Client: Which surface of the target, the protein archease from Methanopyrus kandleri, does this minibinder cover?

Target sequence: MPWEEIEHTADAAFRVWADTPEDLLVEAAKALFDLITDLDAVEPEEEVEIEAEGGDLVELLHDWLEEIHFRHEIDGMLFSDFEVKELKKEEGWKVRGVARGEPYDPDRHPFHTEVKAVTYHNMKVEREDGRWVAEYVVDL

Starting binder: ESLIARIIKIILRKLLPILYDMLEKYEAMGENKNETEEERRQRHHINKTLKHMIYIAEYLLRILSQ

Folding the sequences together gives this model.
Amino acid sequence: MPWEEIEHTADAAFRVWADTPEDLLVEAAKALFDLITDLDAVEPEEEVEIEAEGGDLVELLHDWLEEIHFRHEIDGMLFSDFEVKELKKEEGWKVRGVARGEPYDPDRHPFHTEVKAVTYHNMKVEREDGRWVAEYVVDL
Amino acid sequence: ESLIARIIKIILRKLLPILYDMLEKYEAMGENKNETEEERRQRHHINKTLKHMIYIAEYLLRILSQ
Repeated sequence: MPWEEIEHTADAAFRVWADTPEDLLVEAAKALFDLITDLDAVEPEEEVEIEAEGGDLVELLHDWLEEIHFRHEIDGMLFSDFEVKELKKEEGWKVRGVARGEPYDPDRHPFHTEVKAVTYHNMKVEREDGRWVAEYVVDL
Repeated sequence: ESLIARIIKIILRKLLPILYDMLEKYEAMGENKNETEEERRQRHHINKTLKHMIYIAEYLLRILSQ
């Protein structure tokens, strides 16, 4: 084959939308893990508790995604289902939820994209046409 | 048990109290009424990093102690 890969850092970007901030957090996490793996290949058998906070919804979204990504990396788990249990706005935003999945198994999970970081780059959370919309970028 | 595993456990056991002391200090700083929004964001970032380092250290100690 007359080609070669040259070394570089690639990024991936997402746009997600939902009717509520809770569902927006859920859809954002699903987008991330569909990139990392194939959501349909991961059984939501084991549950990991996720807590996050932020002074605004952008900080909250970043904190939420970063915490899930951290647990994926250190616990060696792939996630395919996400649920927000409680979302509060007091002096800032706080969320409690769960990520559900299973330990990584190379025989059952042949698709695996490494995500190095969830970034603040171009991250936004806005209301558009009566719904919540978020955009975010990850480093590969 | 390997020598490397024993050395790593010794290091982690010495490191953990330091990480917990730092986390306690930075959390207490959040009681400062004069904290700017930028200072709050920086403190949150530091606290989260410390919590992640503690999680990693405790996870490794559990694995190496099995």

Consultant: Mainly an acidic helical face, met by the binder's second helix. The target's Glu59, Asp63, Glu66 and Glu67 lie along it, with Glu53 on a neighbouring strand. Farther on, its Phe70 and Ile74 form a hydrophobic patch beside Arg71 and Asp75. All structures and outcomes here are computed, and none has been confirmed by experiment.

Client: The first step changes the binder by p.His44Ala/p.Lys48Trp/p.Tyr55Ile. What do those residues touch, and what follows?

Consultant: His44 hydrogen-bonds to the target's Glu53 and Asp63, Lys48 forms salt bridges with its Asp63 and Glu66, and Tyr55 lies against its Phe70 and Ile74 while hydrogen-bonding to Arg71 and Asp75. The variant is predicted to bind far worse. It has no reliable placement, so its new contacts are unknown. Removing so much polar pairing probably explains this, though no single replacement can be blamed. The start remains the running best.

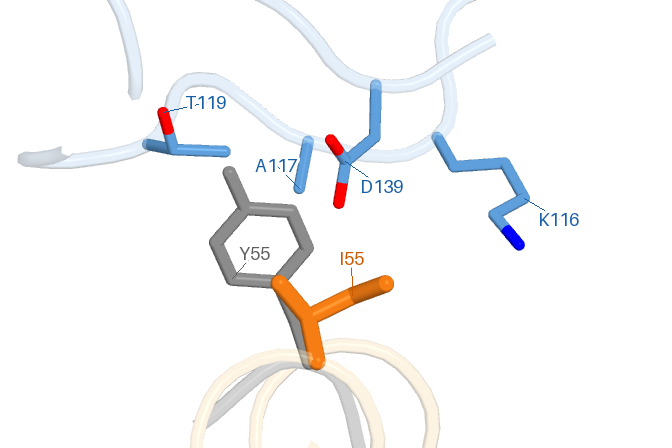
Close-up of p.Tyr55Ile with the old binder laid onto the new pose, showing the old side chain in gray, the new one in orange, and target residues Lys116, Ala117, Thr119 and Asp139 in blue. In every panel, a dashed line is a polar contact in that particular model; the discussion ignores those that don't recur across predictions.

Client: What about p.Ala5Gly/p.Asp21Ala, in the binder's first helix?

Consultant: Neither residue keeps contact with the target, and the pair is predicted to be neutral. The new residues also stay off the interface. Binder Arg40 gains a salt bridge to target Glu53, while binder Lys48 loses its packing against target Asp63. The running best is unchanged.

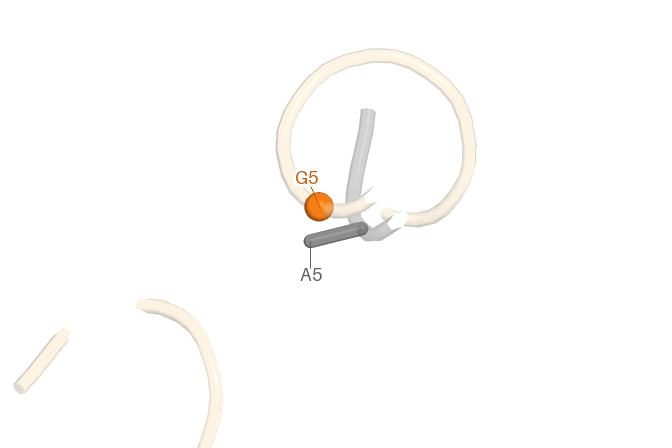
Close-up of p.Ala5Gly, with no target residue near enough to draw.

Client: And p.His44Arg/p.Lys48Arg/p.His52Phe?

Consultant: His44 and Lys48 engage the acidic stretch as before, and His52 hydrogen-bonds to target Glu67 and rests against Phe70. Predicted binding is far weaker, so the start stays. No dependable pose emerges. Positive charge alone seems insufficient, perhaps because side-chain shape and hydrogen-bond geometry matter too, but the replacements cannot be judged separately.

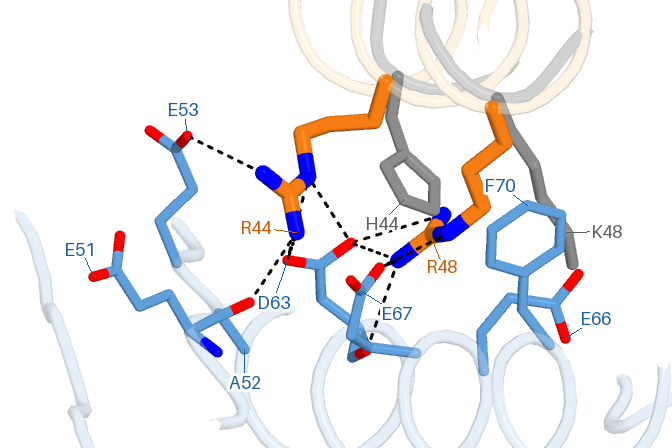
Close-up of p.Lys48Arg/p.His44Arg, the old binder laid onto the new pose, with target residues including Glu53, Asp63, Glu66, Glu67 and Phe70.

Client: How does p.Tyr59Lys fare?

Consultant: Binder Tyr59, late in the second helix, leans on target Ile74. The replacement is predicted to be beneficial. Lys59 still touches Ile74 and adds a salt bridge to target Asp75. Lysine probably suits this edge of the patch because its hydrocarbon stem can cover a nonpolar side chain while its charged tip reaches an acid. This becomes the running best.

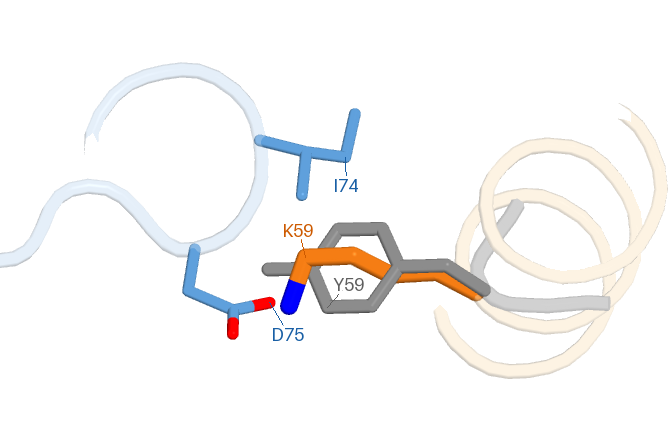
Close-up of p.Tyr59Lys with target Ile74 and Asp75.

Client: On that background, what does p.Ile4Met/p.Lys14Leu do?

Consultant: Both are first-helix positions without lasting target contact. The variant is expected to be a slightly stronger binder, and both replacements are carried forward. Neither new residue engages the target, so the contacts do not explain the gain.

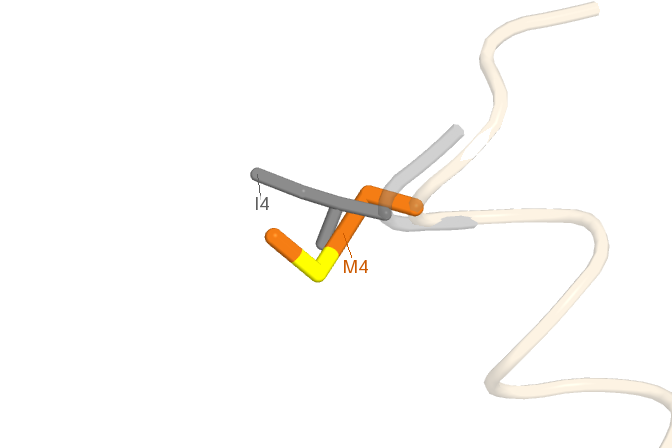
Close-up of p.Ile4Met, with no target residue within drawing range.

Client: What happens with the reversal p.Met4Ile?

Consultant: Binder Met4 has no stable partner on the target. The reversal is predicted to be neutral, so Met4 stays. Isoleucine finds no partner either. This hints that binder Leu14 mattered more in the previous step, though that gain is small.

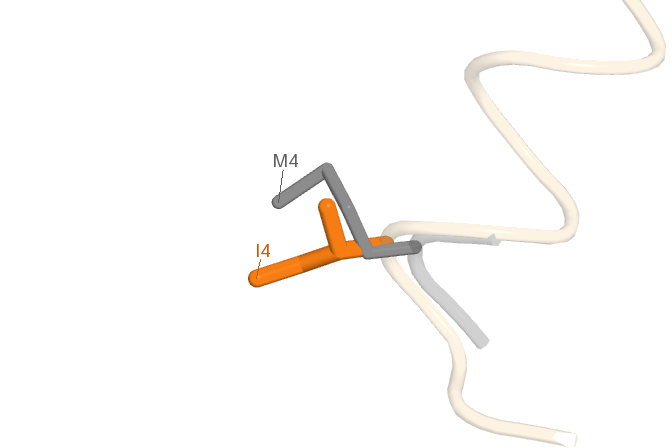
Close-up of p.Met4Ile, with no target residue close enough to show.

Client: And p.Ala5Gly/p.Leu61Ile?

Consultant: Binder Ala5 and Leu61, one in each helix, lack steady contact with the target. Predicted binding is about the same, and neither replacement is kept. The new side chains likewise sit outside the interface, which may be why they are tolerated.

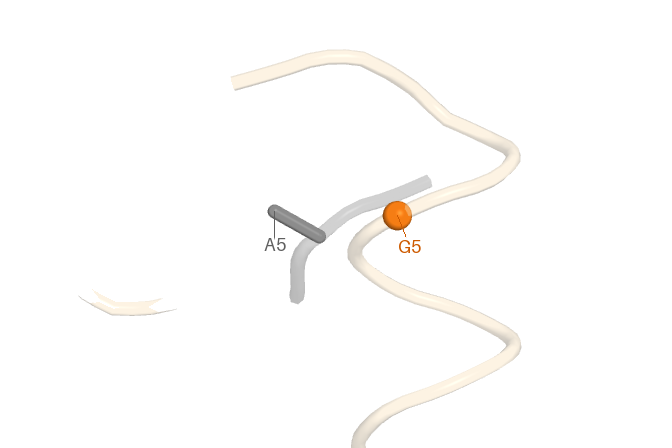
Close-up of p.Ala5Gly, with no target residue near enough to appear.

Client: The next step is p.Ala5Gly/p.Arg13Asn/p.Asp21Ala. How does it compare?

Consultant: None of these first-helix residues consistently touches the target. The variant is predicted to bind better and becomes the running best, with all three replacements. They make no lasting contacts that would explain it. The other two were neutral together earlier, which points toward Asn13, but the background differed and Asn13 is not tested alone.

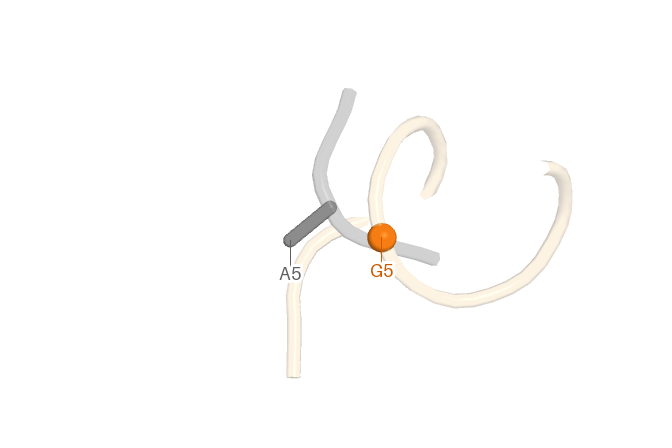
Close-up of p.Ala5Gly, with the target too distant to draw.

Client: Back in the second helix, what about p.Arg40Lys?

Consultant: Binder Arg40 forms a salt bridge with target Glu59. The replacement is predicted to be deleterious and is dropped. Lys40 holds no steady contact, and binder Lys59 also loses its packing against target Ile74. Since the charge is unchanged, arginine's longer reach and broad guanidinium group probably matter here.

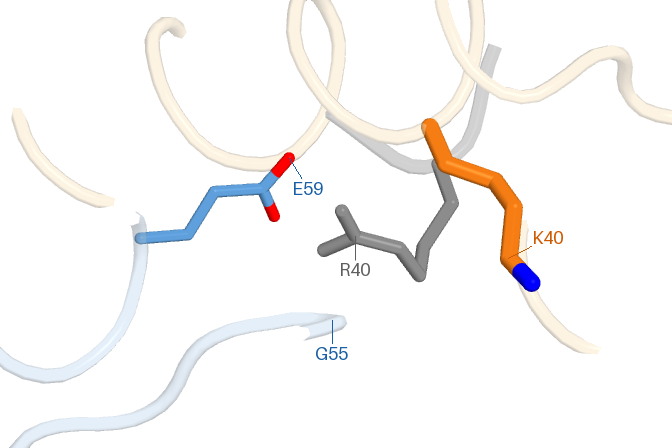
Close-up of p.Arg40Lys with target Gly55 and Glu59.

Client: And next door, p.Arg41Asn?

Consultant: Binder Arg41, salt-bridged to target Glu59 at the start, simply rests against it in the running best. The variant is a poorer predicted binder, so Arg41 stays. Asn41 only grazes Glu59. Binder Arg40 loses its bridge to that residue and His44 its packing against target Asp63, although Lys48 gains packing against target Glu66. A long, positive side chain may help seat this whole end of the helix.

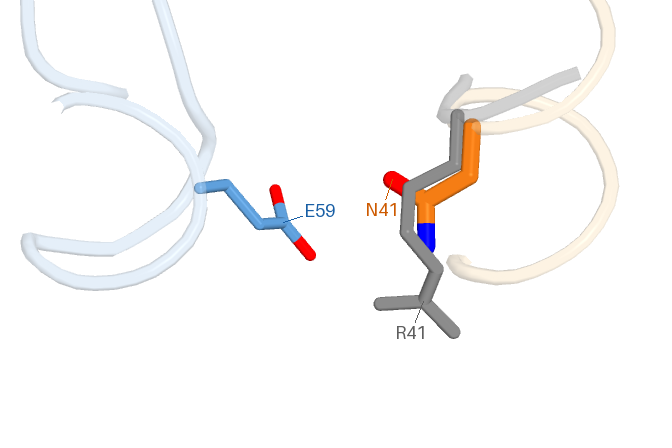
Close-up of p.Arg41Asn with target Glu59.

Client: What comes of p.Asn32Asp/p.Leu61Ile?

Consultant: Asn32 is in the binder's loop and, like Leu61, has no persistent target contact. The pair is predicted to be neutral and is not adopted. Both positions remain off the interface. Binder His52 loses its packing against target Glu67, apparently at little cost.

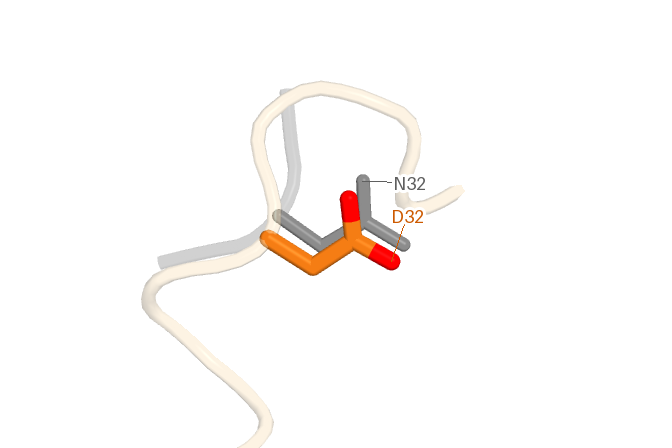
Close-up of p.Asn32Asp, with no target residue close enough to draw.

Client: How about p.His52Val?

Consultant: In the running best, binder His52 hydrogen-bonds to target Glu67 and lies against both Glu67 and Phe70. The variant is expected to be a weaker binder, so histidine is retained. The binder takes a different pose, with Val52 against target Tyr120. Valine offers neither a ring nor a side-chain hydrogen bond, which suggests that histidine helps fix the binder's position.

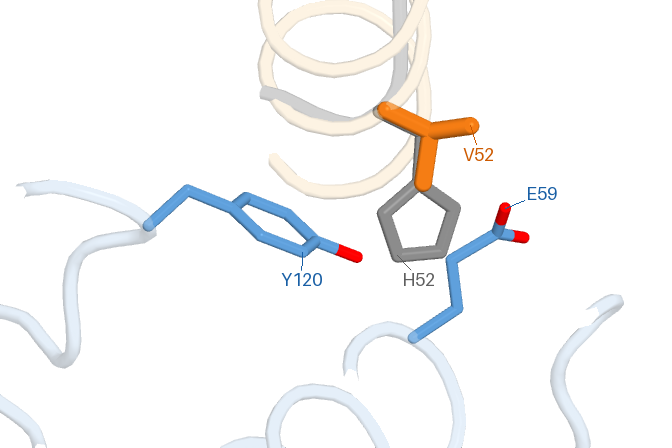
Close-up of p.His52Val, the old binder laid onto the new pose, with target Glu59 and Tyr120.

Client: And p.Arg40Glu/p.His44Tyr/p.Ile56Val?

Consultant: Arg40 pairs with target Glu59, His44 with target Glu53 and Asp63, and Ile56 sits on target Phe70 and Ile74. The variant is predicted to bind far worse and is discarded. Glu40 lacks the salt bridge and lies near target Glu91, another negative charge. Tyr44 still hydrogen-bonds to Asp63 and reaches the backbone of Glu53, Val56 keeps the hydrophobic contacts, and binder His52 loses packing against target Glu67. The charge reversal is the likeliest cause, though it is not isolated.

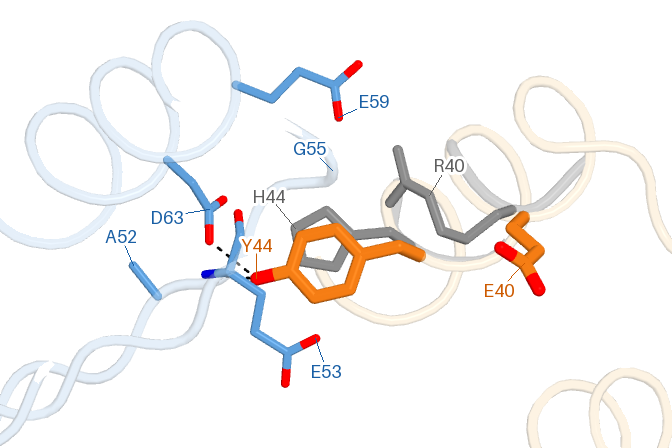
Close-up of p.His44Tyr/p.Arg40Glu with target Ala52, Glu53, Gly55, Glu59 and Asp63.

Client: What does p.Leu3Ile/p.Leu14Arg/p.Lys25Glu do?

Consultant: These first-helix residues have no regular contact with the target. Predicted binding is weaker, and the running best stands. The new residues have none either, so the contacts leave this unexplained.

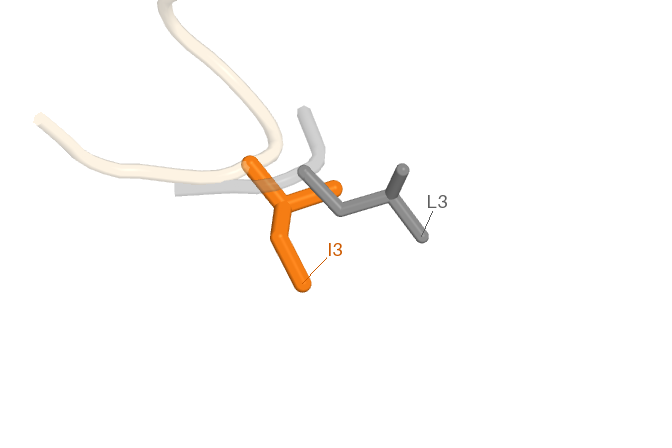
Close-up of p.Leu3Ile, with no target residue near enough to show.

Client: Which design is best overall?

Consultant: The one from the eighth step, carrying p.Ile4Met/p.Ala5Gly/p.Arg13Asn/p.Lys14Leu/p.Asp21Ala/p.Tyr59Lys. It is predicted to bind far better than the start, with moderate confidence in its modelled interface.

Final binder: ESLMGRIIKIILNLLLPILYAMLEKYEAMGENKNETEEERRQRHHINKTLKHMIYIAEKLLRILSQ

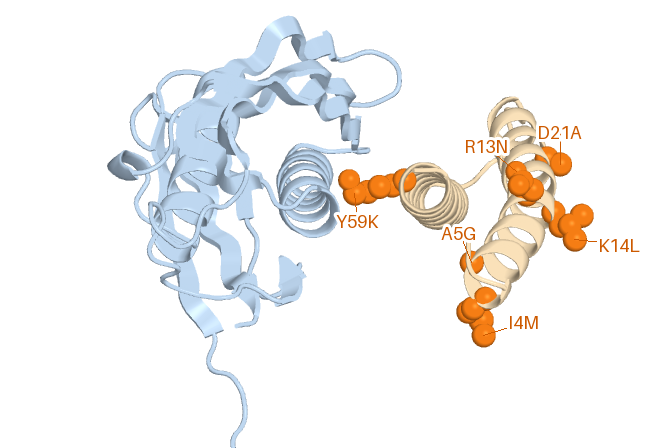
The whole final complex, with the target pale blue, the binder pale orange and the side chains that differ from the start as orange spheres.

Client: So what does this target want from a binder?

Consultant: The predictions favor a helix that meets the acidic stretch with positive and hydrogen-bonding side chains. That means binder Arg40 and Arg41 at target Glu59, His44 at target Glu53 and Asp63, Lys48 at target Asp63 and Glu66, and His52 at target Glu67 and Phe70. Binder Tyr55 and Ile56 supply aromatic and aliphatic cover for the target's Phe70 and Ile74, while Lys59 reaches target Asp75 at the rim. Single replacements support the choices at binder positions 40, 41, 52 and 59, whereas the others rest on contacts and combined changes.

The predictions argue against shortening either arginine, putting valine at 52 or replacing the central polar residues together, and probably against an acid at 40. The first helix also shifts predicted binding in both directions, but its lack of target contacts leaves no clear rule for it.